An arginine projects from a helix on the REP-associated tyrosine transposase of Methylococcaceae, its charged tip set among hydrophobic side chains and close to a neighbouring strand. The binder for this site is an antibody Fv. All structures and binding effects described here are inferred by computation, and none has been measured.

Target sequence: MTEYRQFYLPKAMWFFTVNLADRKNNHLLIDKIDVLRDAFRYVKQRKPFHIDAIVIMPDHLHAIWTLPSDDGDYSVRWNMLKGRFSRAI

Starting binder: VH: EVQLLESGGGLVQPGGSLRLSCAASGFTLDEYGMAWVRQAPGKGLEWVSLLLEDSDRAYYADSVKGRFTISRDNSKNTLFLQMNRLRVEDTAVYFCVRDDIFLGHAFDLWGRGTLVTVSS VL: DIQMTQSPSTLSASVGDRVTMTCRASQTVYAFLAWYQQKPGKAPKLLIYQAYILQSGIPSRFSGSGSGTEFTLTISSLQPDDVATYYCQQNYSEYTFGLGTKVEIK

In silico complex, binder last:
């Protein structure tokens, strides 16, 4: 996994930088990392995707996803994830 | 309760085979990378193998490549390490570990370990 | 293959002392570095991940710093419960552990 992330970037891969904090809590993602993990699980079960890489910073994250060729809607996935996360915190 | 429980260690002769099992409870095993780490008596830690979440992609340390096979059975939430052509230098406590991608691939959950002794 | 060099191999200090140990990588691992504590007969326990982020449930006297090739674990006030061997681990390219720093109370 780690080695292949550095040398291979398939064409179906998408890079994201996402700010999930909308308050002045600059450690939200670390403090609520279990809620974040649950939100990812929730979305993956309903609209599958693969997380090739992810880095969780205190107030934002970076991610690389591989989406299915027949369902590449990353916007719906992020909306579902943000909604699940916001509602649970 | 979140736990990893290894079993299957024991005494085996050089050239023999052994299969380690690791039962996961409290979480779904295919949501995480899973790995084996070993520690020879009085020595440091050595990564042995990794199985990626949600896939059959497996990686191995050079010292075990071609001899060991990591696998899982998702219906039983169990990880395995098949060890063939064992050598005296494979003698170690073998830990089952969880690789958490949300924690930068840190090993956030460790089993208690199972001892493998390879001796004539 | 990325080599991890830990120093010192043994560190002896008094209760209440600030102790610092280092970990050096043979090439950049960016911030993909973790620190573990291991007591005799026990499995290792994650202390720090991503170089500086404290794992849940770990006392705040532990802290990590560094990036690239040079990393430091600091215990701000050494306690008797901190007697253990500490391992760094890069997880940028495969996984490589340092040989450990054994911390003792003098």

Numbering is sequential along each chain. H: and L: mark the binder's heavy and light chains, and residues without a prefix belong to the target.

In the starting model, H:F102 of CDR-H3 lies among L36, R37, F40, I54 and I56, while H:I101 rests on I54. H:D100 forms a salt bridge with R37, and H:E31 with R41. On the light chain, L:F32 covers V55, L:I53 meets I30, and L:Q50 hydrogen-bonds to the backbone of I56. Each variant is built on, and compared with, the best design so far, called the working design.

The variant with H:L52M in CDR-H2 and H:F102R in CDR-H3 is predicted to bind far less strongly. It yields no reliable model of the complex. H:L52 has no lasting target contact, so the likelier cause is the exchange of a ring for a positive charge in a largely hydrophobic hollow beside R37.

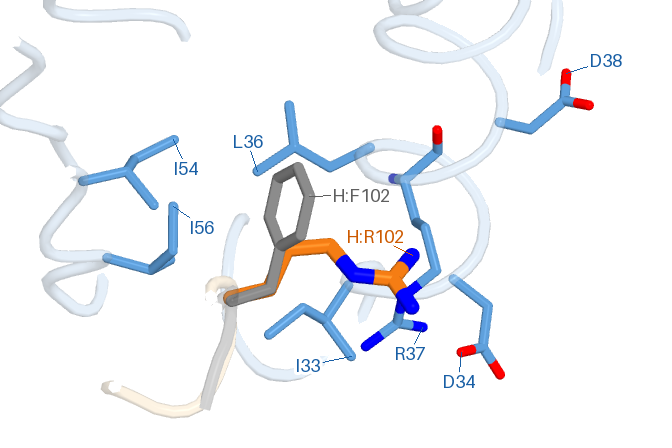
H:F102R laid onto the earlier design's pose near L36, R37, I54 and I56, with the old side chain gray, the new one orange and target residues blue. In every panel, a dashed line is a polar contact in that particular model; some don't hold up in repeat predictions, and the text doesn't count them.

With H:L29F in CDR-H1 and H:A58T in CDR-H2, predicted affinity rises sharply. Neither position holds the target before or after. Elsewhere, H:D54 comes to rest against H50 and H:F102 leaves I54. The mutations may adjust the loops from behind, but the contacts do not explain so large a gain. This becomes the working design.

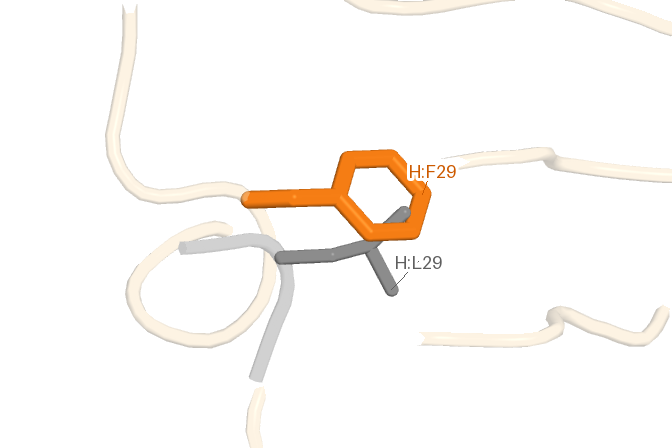
H:L29F, with no target residue close enough to be drawn.

It seems from the prediction that the variant combining H:Y32R in CDR-H1, H:F102Y and L:Y52F in CDR-L2 binds much less strongly than the working design. H:Y32 lies against R37, and its replacement brings like charges together. H:Y102 gains I51 and I54 but gives up I33 and L36. L:F52 keeps the tyrosine's contact with M57, which puts suspicion on the heavy-chain mutations.

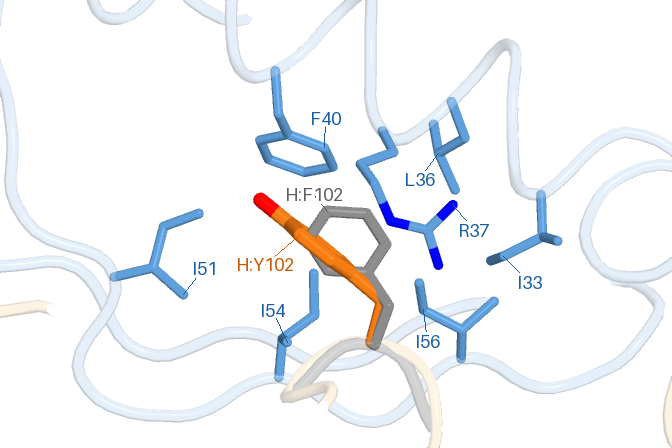
H:F102Y among I33, L36, R37, F40, I51, I54 and I56.

The variant carrying H:I101V, H:F102Y and L:Y52R is expected to bind far more weakly. H:V101 moves from I54 to I51 and A53, H:Y102 trades I33, L36 and I56 for I51 and I54, and L:R52 only grazes M57. The binder shifts, gaining a salt bridge from H:R57 to D52 and a hydrogen bond from H:H105 to that residue's backbone. These apparently cannot offset the losses, which include H:Y32 against R37 and the L:Q50 bond to I56.

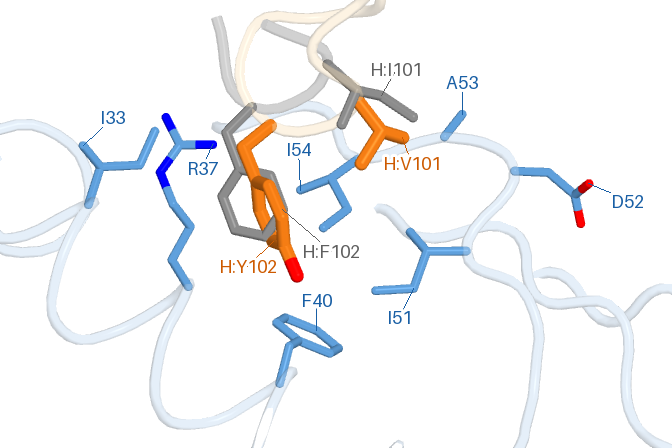
H:F102Y and H:I101V near R37, F40, I51, A53 and I54.

With H:I101F and, in CDR-L2, L:L54R, computed affinity falls. The new ring adds I51 to the existing I54 contact, and H:F102 regains I54. Neither L:L54 nor L:R54 engages the target. The extra contacts leave the decline unexplained.

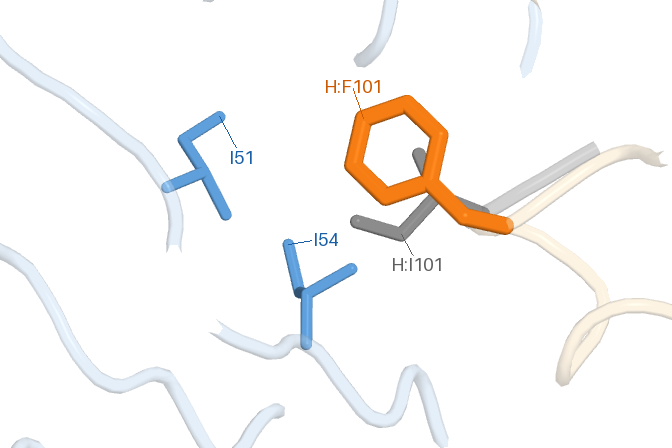
H:I101F beside I51 and I54.

The variant pairing H:L103F in CDR-H3 with L:F32I in CDR-L1 appears in the model to bind much less strongly. H:F103 settles against I33, which the leucine only brushes, but L:I32 loses V55. A broad ring may reach that valine where a shorter, branched side chain cannot.

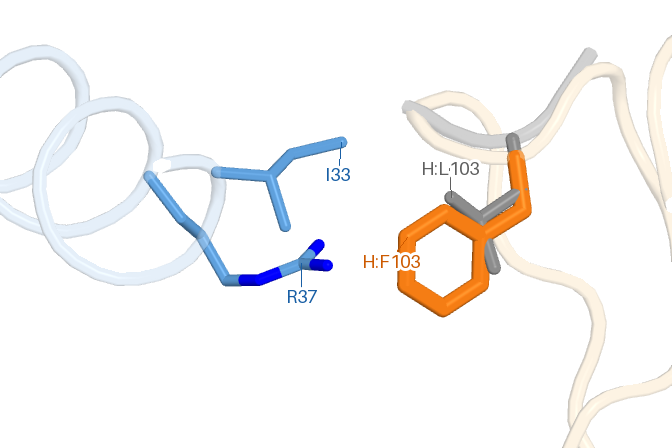
H:L103F near I33 and R37.

The variant with H:G33A in CDR-H1 and L:F32M is predicted to bind less strongly. H:A33, like the glycine, stays clear of the target, and methionine also fails to hold V55. H:R57 gains a hydrogen bond to H50, while H:D54 leaves H50 and H:Y32 leaves R37. The result again suggests a role for the L:F32 ring, though the alanine may contribute.

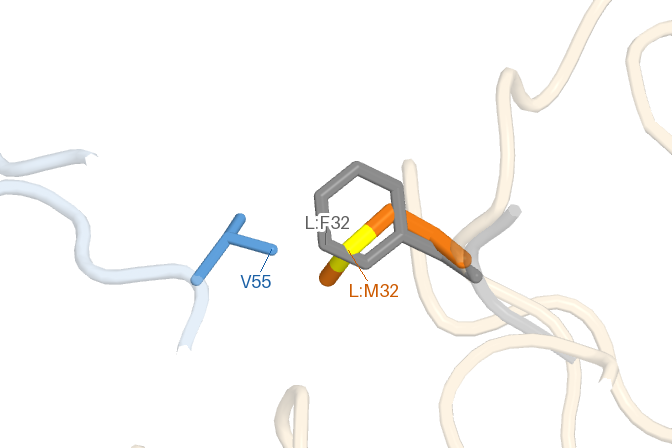
L:F32M beside V55.

With H:F102Y and the framework mutation L:Y49H, modelled affinity drops steeply. No dependable binding arrangement emerges. L:Y49 merely skims I30 and I33, whereas H:F102 sits deep in the site, but either mutation could be responsible.

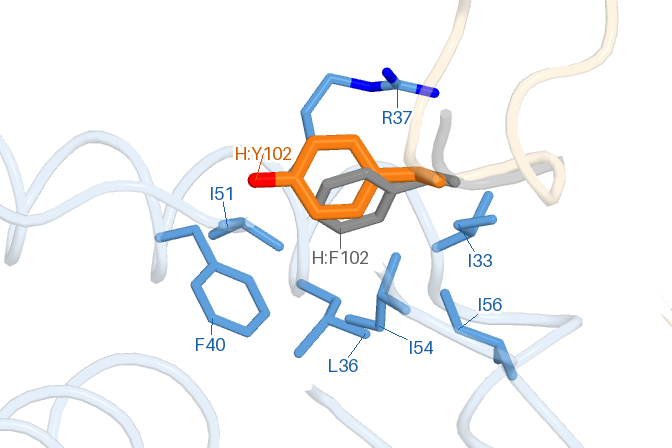
H:F102Y with L36, R37, F40, I54 and I56.

The prediction for H:I101F together with L:Y52S and, in CDR-L3, L:N91L is much weaker binding than that of the working design. Again the complex cannot be modelled with confidence. The mutations enlarge the side chain facing I54, remove the ring that meets M57 and alter a position with no lasting contact, and their effects cannot be separated.

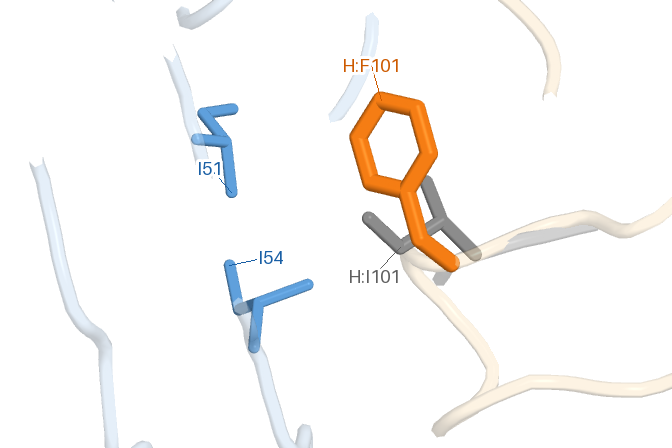
H:I101F with I51 and I54.

The variant combining H:R57L in CDR-H2, H:F102Y and L:Y52I is expected to bind far less strongly. The binder shifts, H:L57 loses the arginine's light touch on H50, and L:I52 loses M57. H:Y102 once more exchanges I33 and L36 for I51 and I54. Its hydroxyl may keep the ring from seating as phenylalanine does.

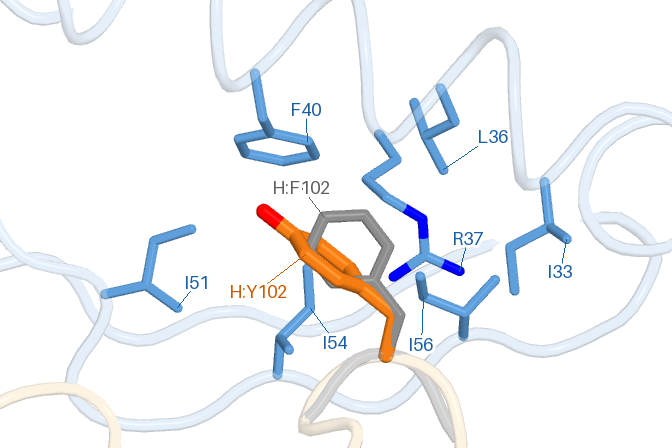
H:F102Y near L36, R37, F40, I51 and I54.

With H:I101L and the CDR-L1 mutations L:Y30S and L:A31I, predicted affinity rises. H:L101 spans I51 as well as I54, and H:F102 recovers I54. L:I31 reaches M57, which the small alanine does not, while L:S30 is as detached from the target as the tyrosine it replaces. Closer hydrophobic packing along the strand is a plausible explanation, and all three mutations enter the working design.

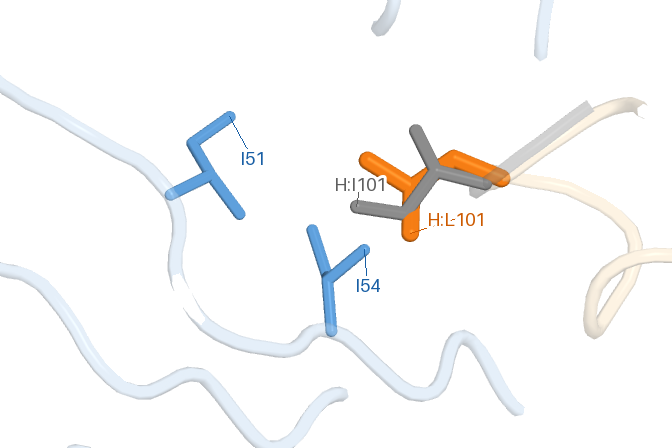
H:I101L against I51 and I54.

It seems from the model that the variant with H:T28L in CDR-H1 and H:F102V binds much more weakly. H:L28 makes fuller contact with R41 than threonine does. H:V102, however, keeps only I33 and I56, abandoning L36, R37, F40 and I54. Valine is hydrophobic but probably too small to fill the hollow.

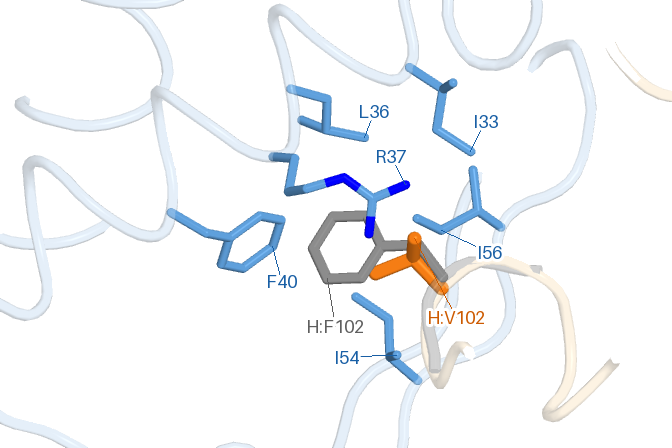
H:F102V among I33, L36, R37, F40, I54 and I56.

The variant with H:L101F and H:F107L, both in CDR-H3, is predicted to bind less strongly. H:F101 meets I51 and I54 just as leucine does, and neither H:F107 nor H:L107 engages the target. The contacts offer no explanation, although every variant with H:F101 has fared worse, so the ring may be an awkward shape here.

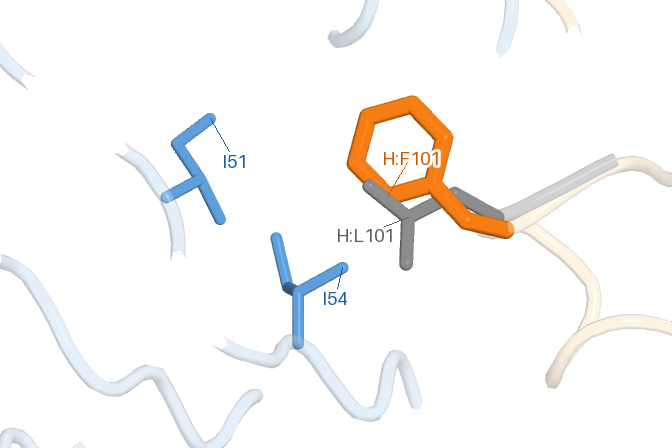
H:L101F against I51 and I54.

With H:Y32E and, in CDR-H3, H:D100Q, computed affinity falls. The salt bridge to R37 passes from H:D100 to H:E32, leaving the neutral H:Q100 lying against the arginine. The binder shifts and H:F102 gains I51. Keeping an acid nearby is apparently not enough, and the original arrangement of acid and ring may matter.

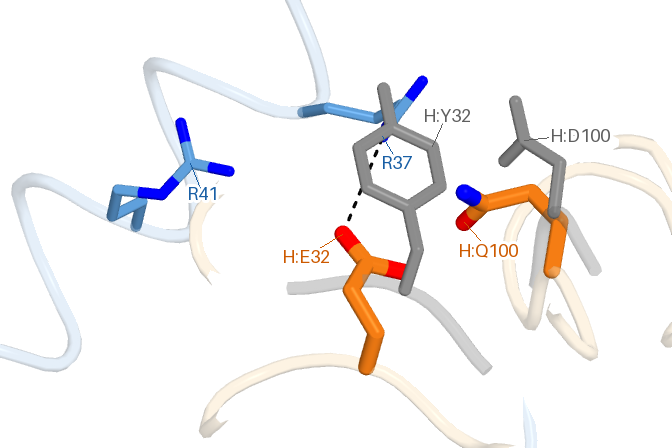
H:Y32E and H:D100Q near R37 and R41.

The variant pairing H:F102Y with L:Y52E appears in the prediction to bind less strongly than the working design. H:Y102 keeps most of the phenylalanine's neighbours and adds I51, yet L36 is lost again. L:E52 scarcely reaches M57, a nonpolar partner with little to offer a carboxylate. Either loss could account for the decline.

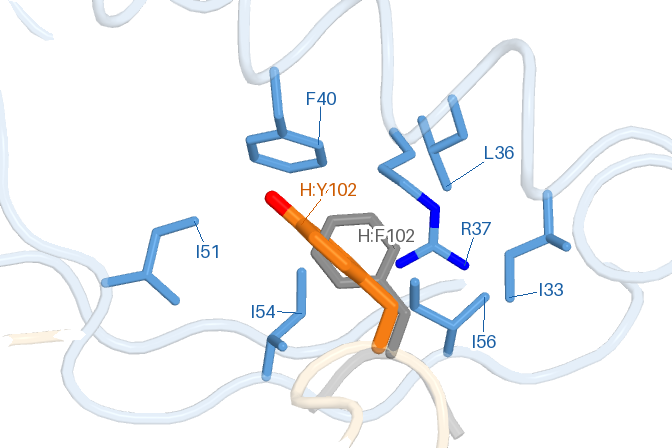
H:F102Y among I33, L36, R37, F40, I51, I54 and I56.

The variant with H:T28F and H:L103R is predicted to bind more strongly. H:F28 lies against R41, which threonine hardly reaches, and aromatic faces generally suit arginine. H:R103 makes firmer contact with I33 than leucine does, presumably through its aliphatic stem, although its charge comes close to R37. The added packing seems to outweigh any repulsion, and both mutations join the working design.

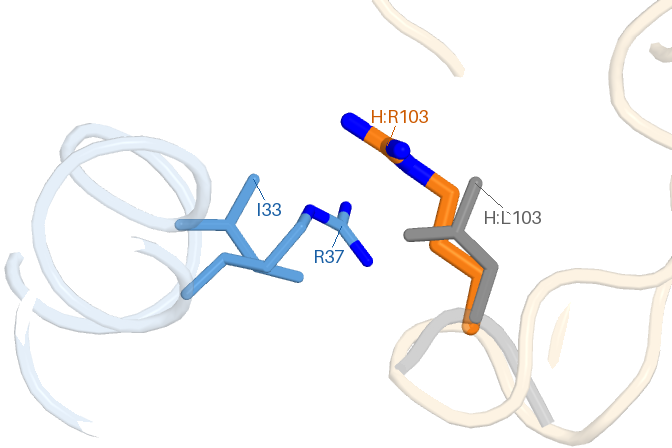
H:L103R near I33 and R37.

With H:Y32R, L:I31L and L:Y52S, modelled affinity falls. H:Y32 both lies against R37 and hydrogen-bonds to it, and arginine replaces these interactions with a like charge. L:L31 only brushes M57, and L:S52 loses it altogether. New salt bridges from H:D30 to R41 and from H:R103 to D34 apparently do not compensate.

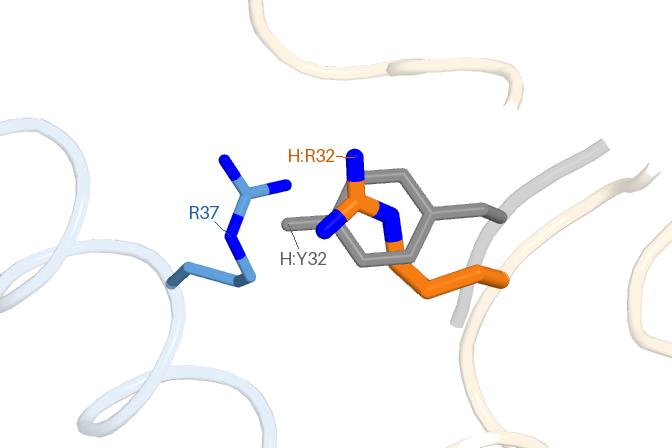
H:Y32R beside R37.

It seems from the prediction that the variant combining H:Y32H, H:D100Y and L:Q50I in CDR-L2 binds far less strongly. H:H32 loses R37, and H:Y100 gives up the salt bridge for a hydrogen bond to D34. L:I50 cannot bond to the backbone of I56 and only skims V55, I56 and M57. H:E31 gains a backbone hydrogen bond to R37 and H:R103 no longer crowds that arginine, but the lost polar anchors probably count for more.

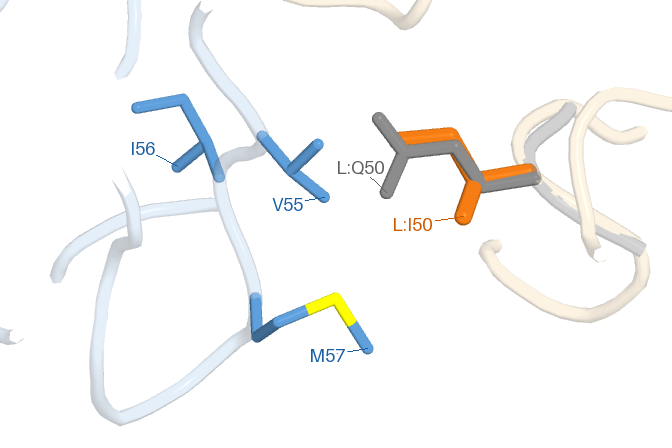
L:Q50I near V55, I56 and M57.

The best design overall therefore carries H:T28F, H:L29F, H:A58T, H:I101L, H:L103R, L:Y30S and L:A31I. Its interface is modelled with confidence, and it is predicted to bind far more strongly than the starting binder.

Final binder: VH: EVQLLESGGGLVQPGGSLRLSCAASGFFFDEYGMAWVRQAPGKGLEWVSLLLEDSDRTYYADSVKGRFTISRDNSKNTLFLQMNRLRVEDTAVYFCVRDDLFRGHAFDLWGRGTLVTVSS VL: DIQMTQSPSTLSASVGDRVTMTCRASQTVSIFLAWYQQKPGKAPKLLIYQAYILQSGIPSRFSGSGSGTEFTLTISSLQPDDVATYYCQQNYSEYTFGLGTKVEIK

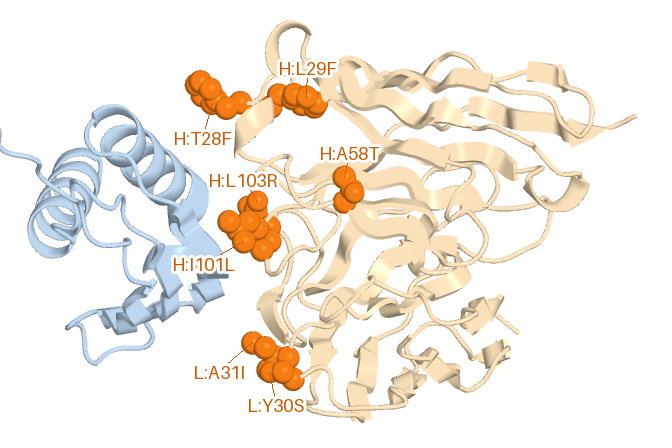
The whole final complex, with the target pale blue, the binder pale orange and side chains that differ from the start as orange spheres.

Because mutations always arrive in groups, the preferences of this target remain inferences. The predictions favor phenylalanine at H:102, filling the hollow formed by I33, L36, R37, F40, I54 and I56. Every variant with tyrosine, valine or arginine there fares worse. Around R37 they favor the acid of H:D100 together with the ring and hydrogen bond of H:Y32, and at R41 the acid of H:E31 with an aromatic H:F28.

Along the strand, the predictions favor leucine at H:101 for I51 and I54, a ring at L:32 for V55, L:I31 and L:Y52 for M57, and a hydrogen-bonding L:Q50 for the backbone of I56. H:F29 and H:T58 are worth keeping together, although neither holds the target. Besides replacing H:F102, the changes to avoid are arginine at H:32, phenylalanine at H:101 and the loss of the light-chain rings. A positive charge near R37 is tolerated at H:103, where the side chain also rests on I33, while new salt bridges at the margins do not appear to make up for lost central contacts.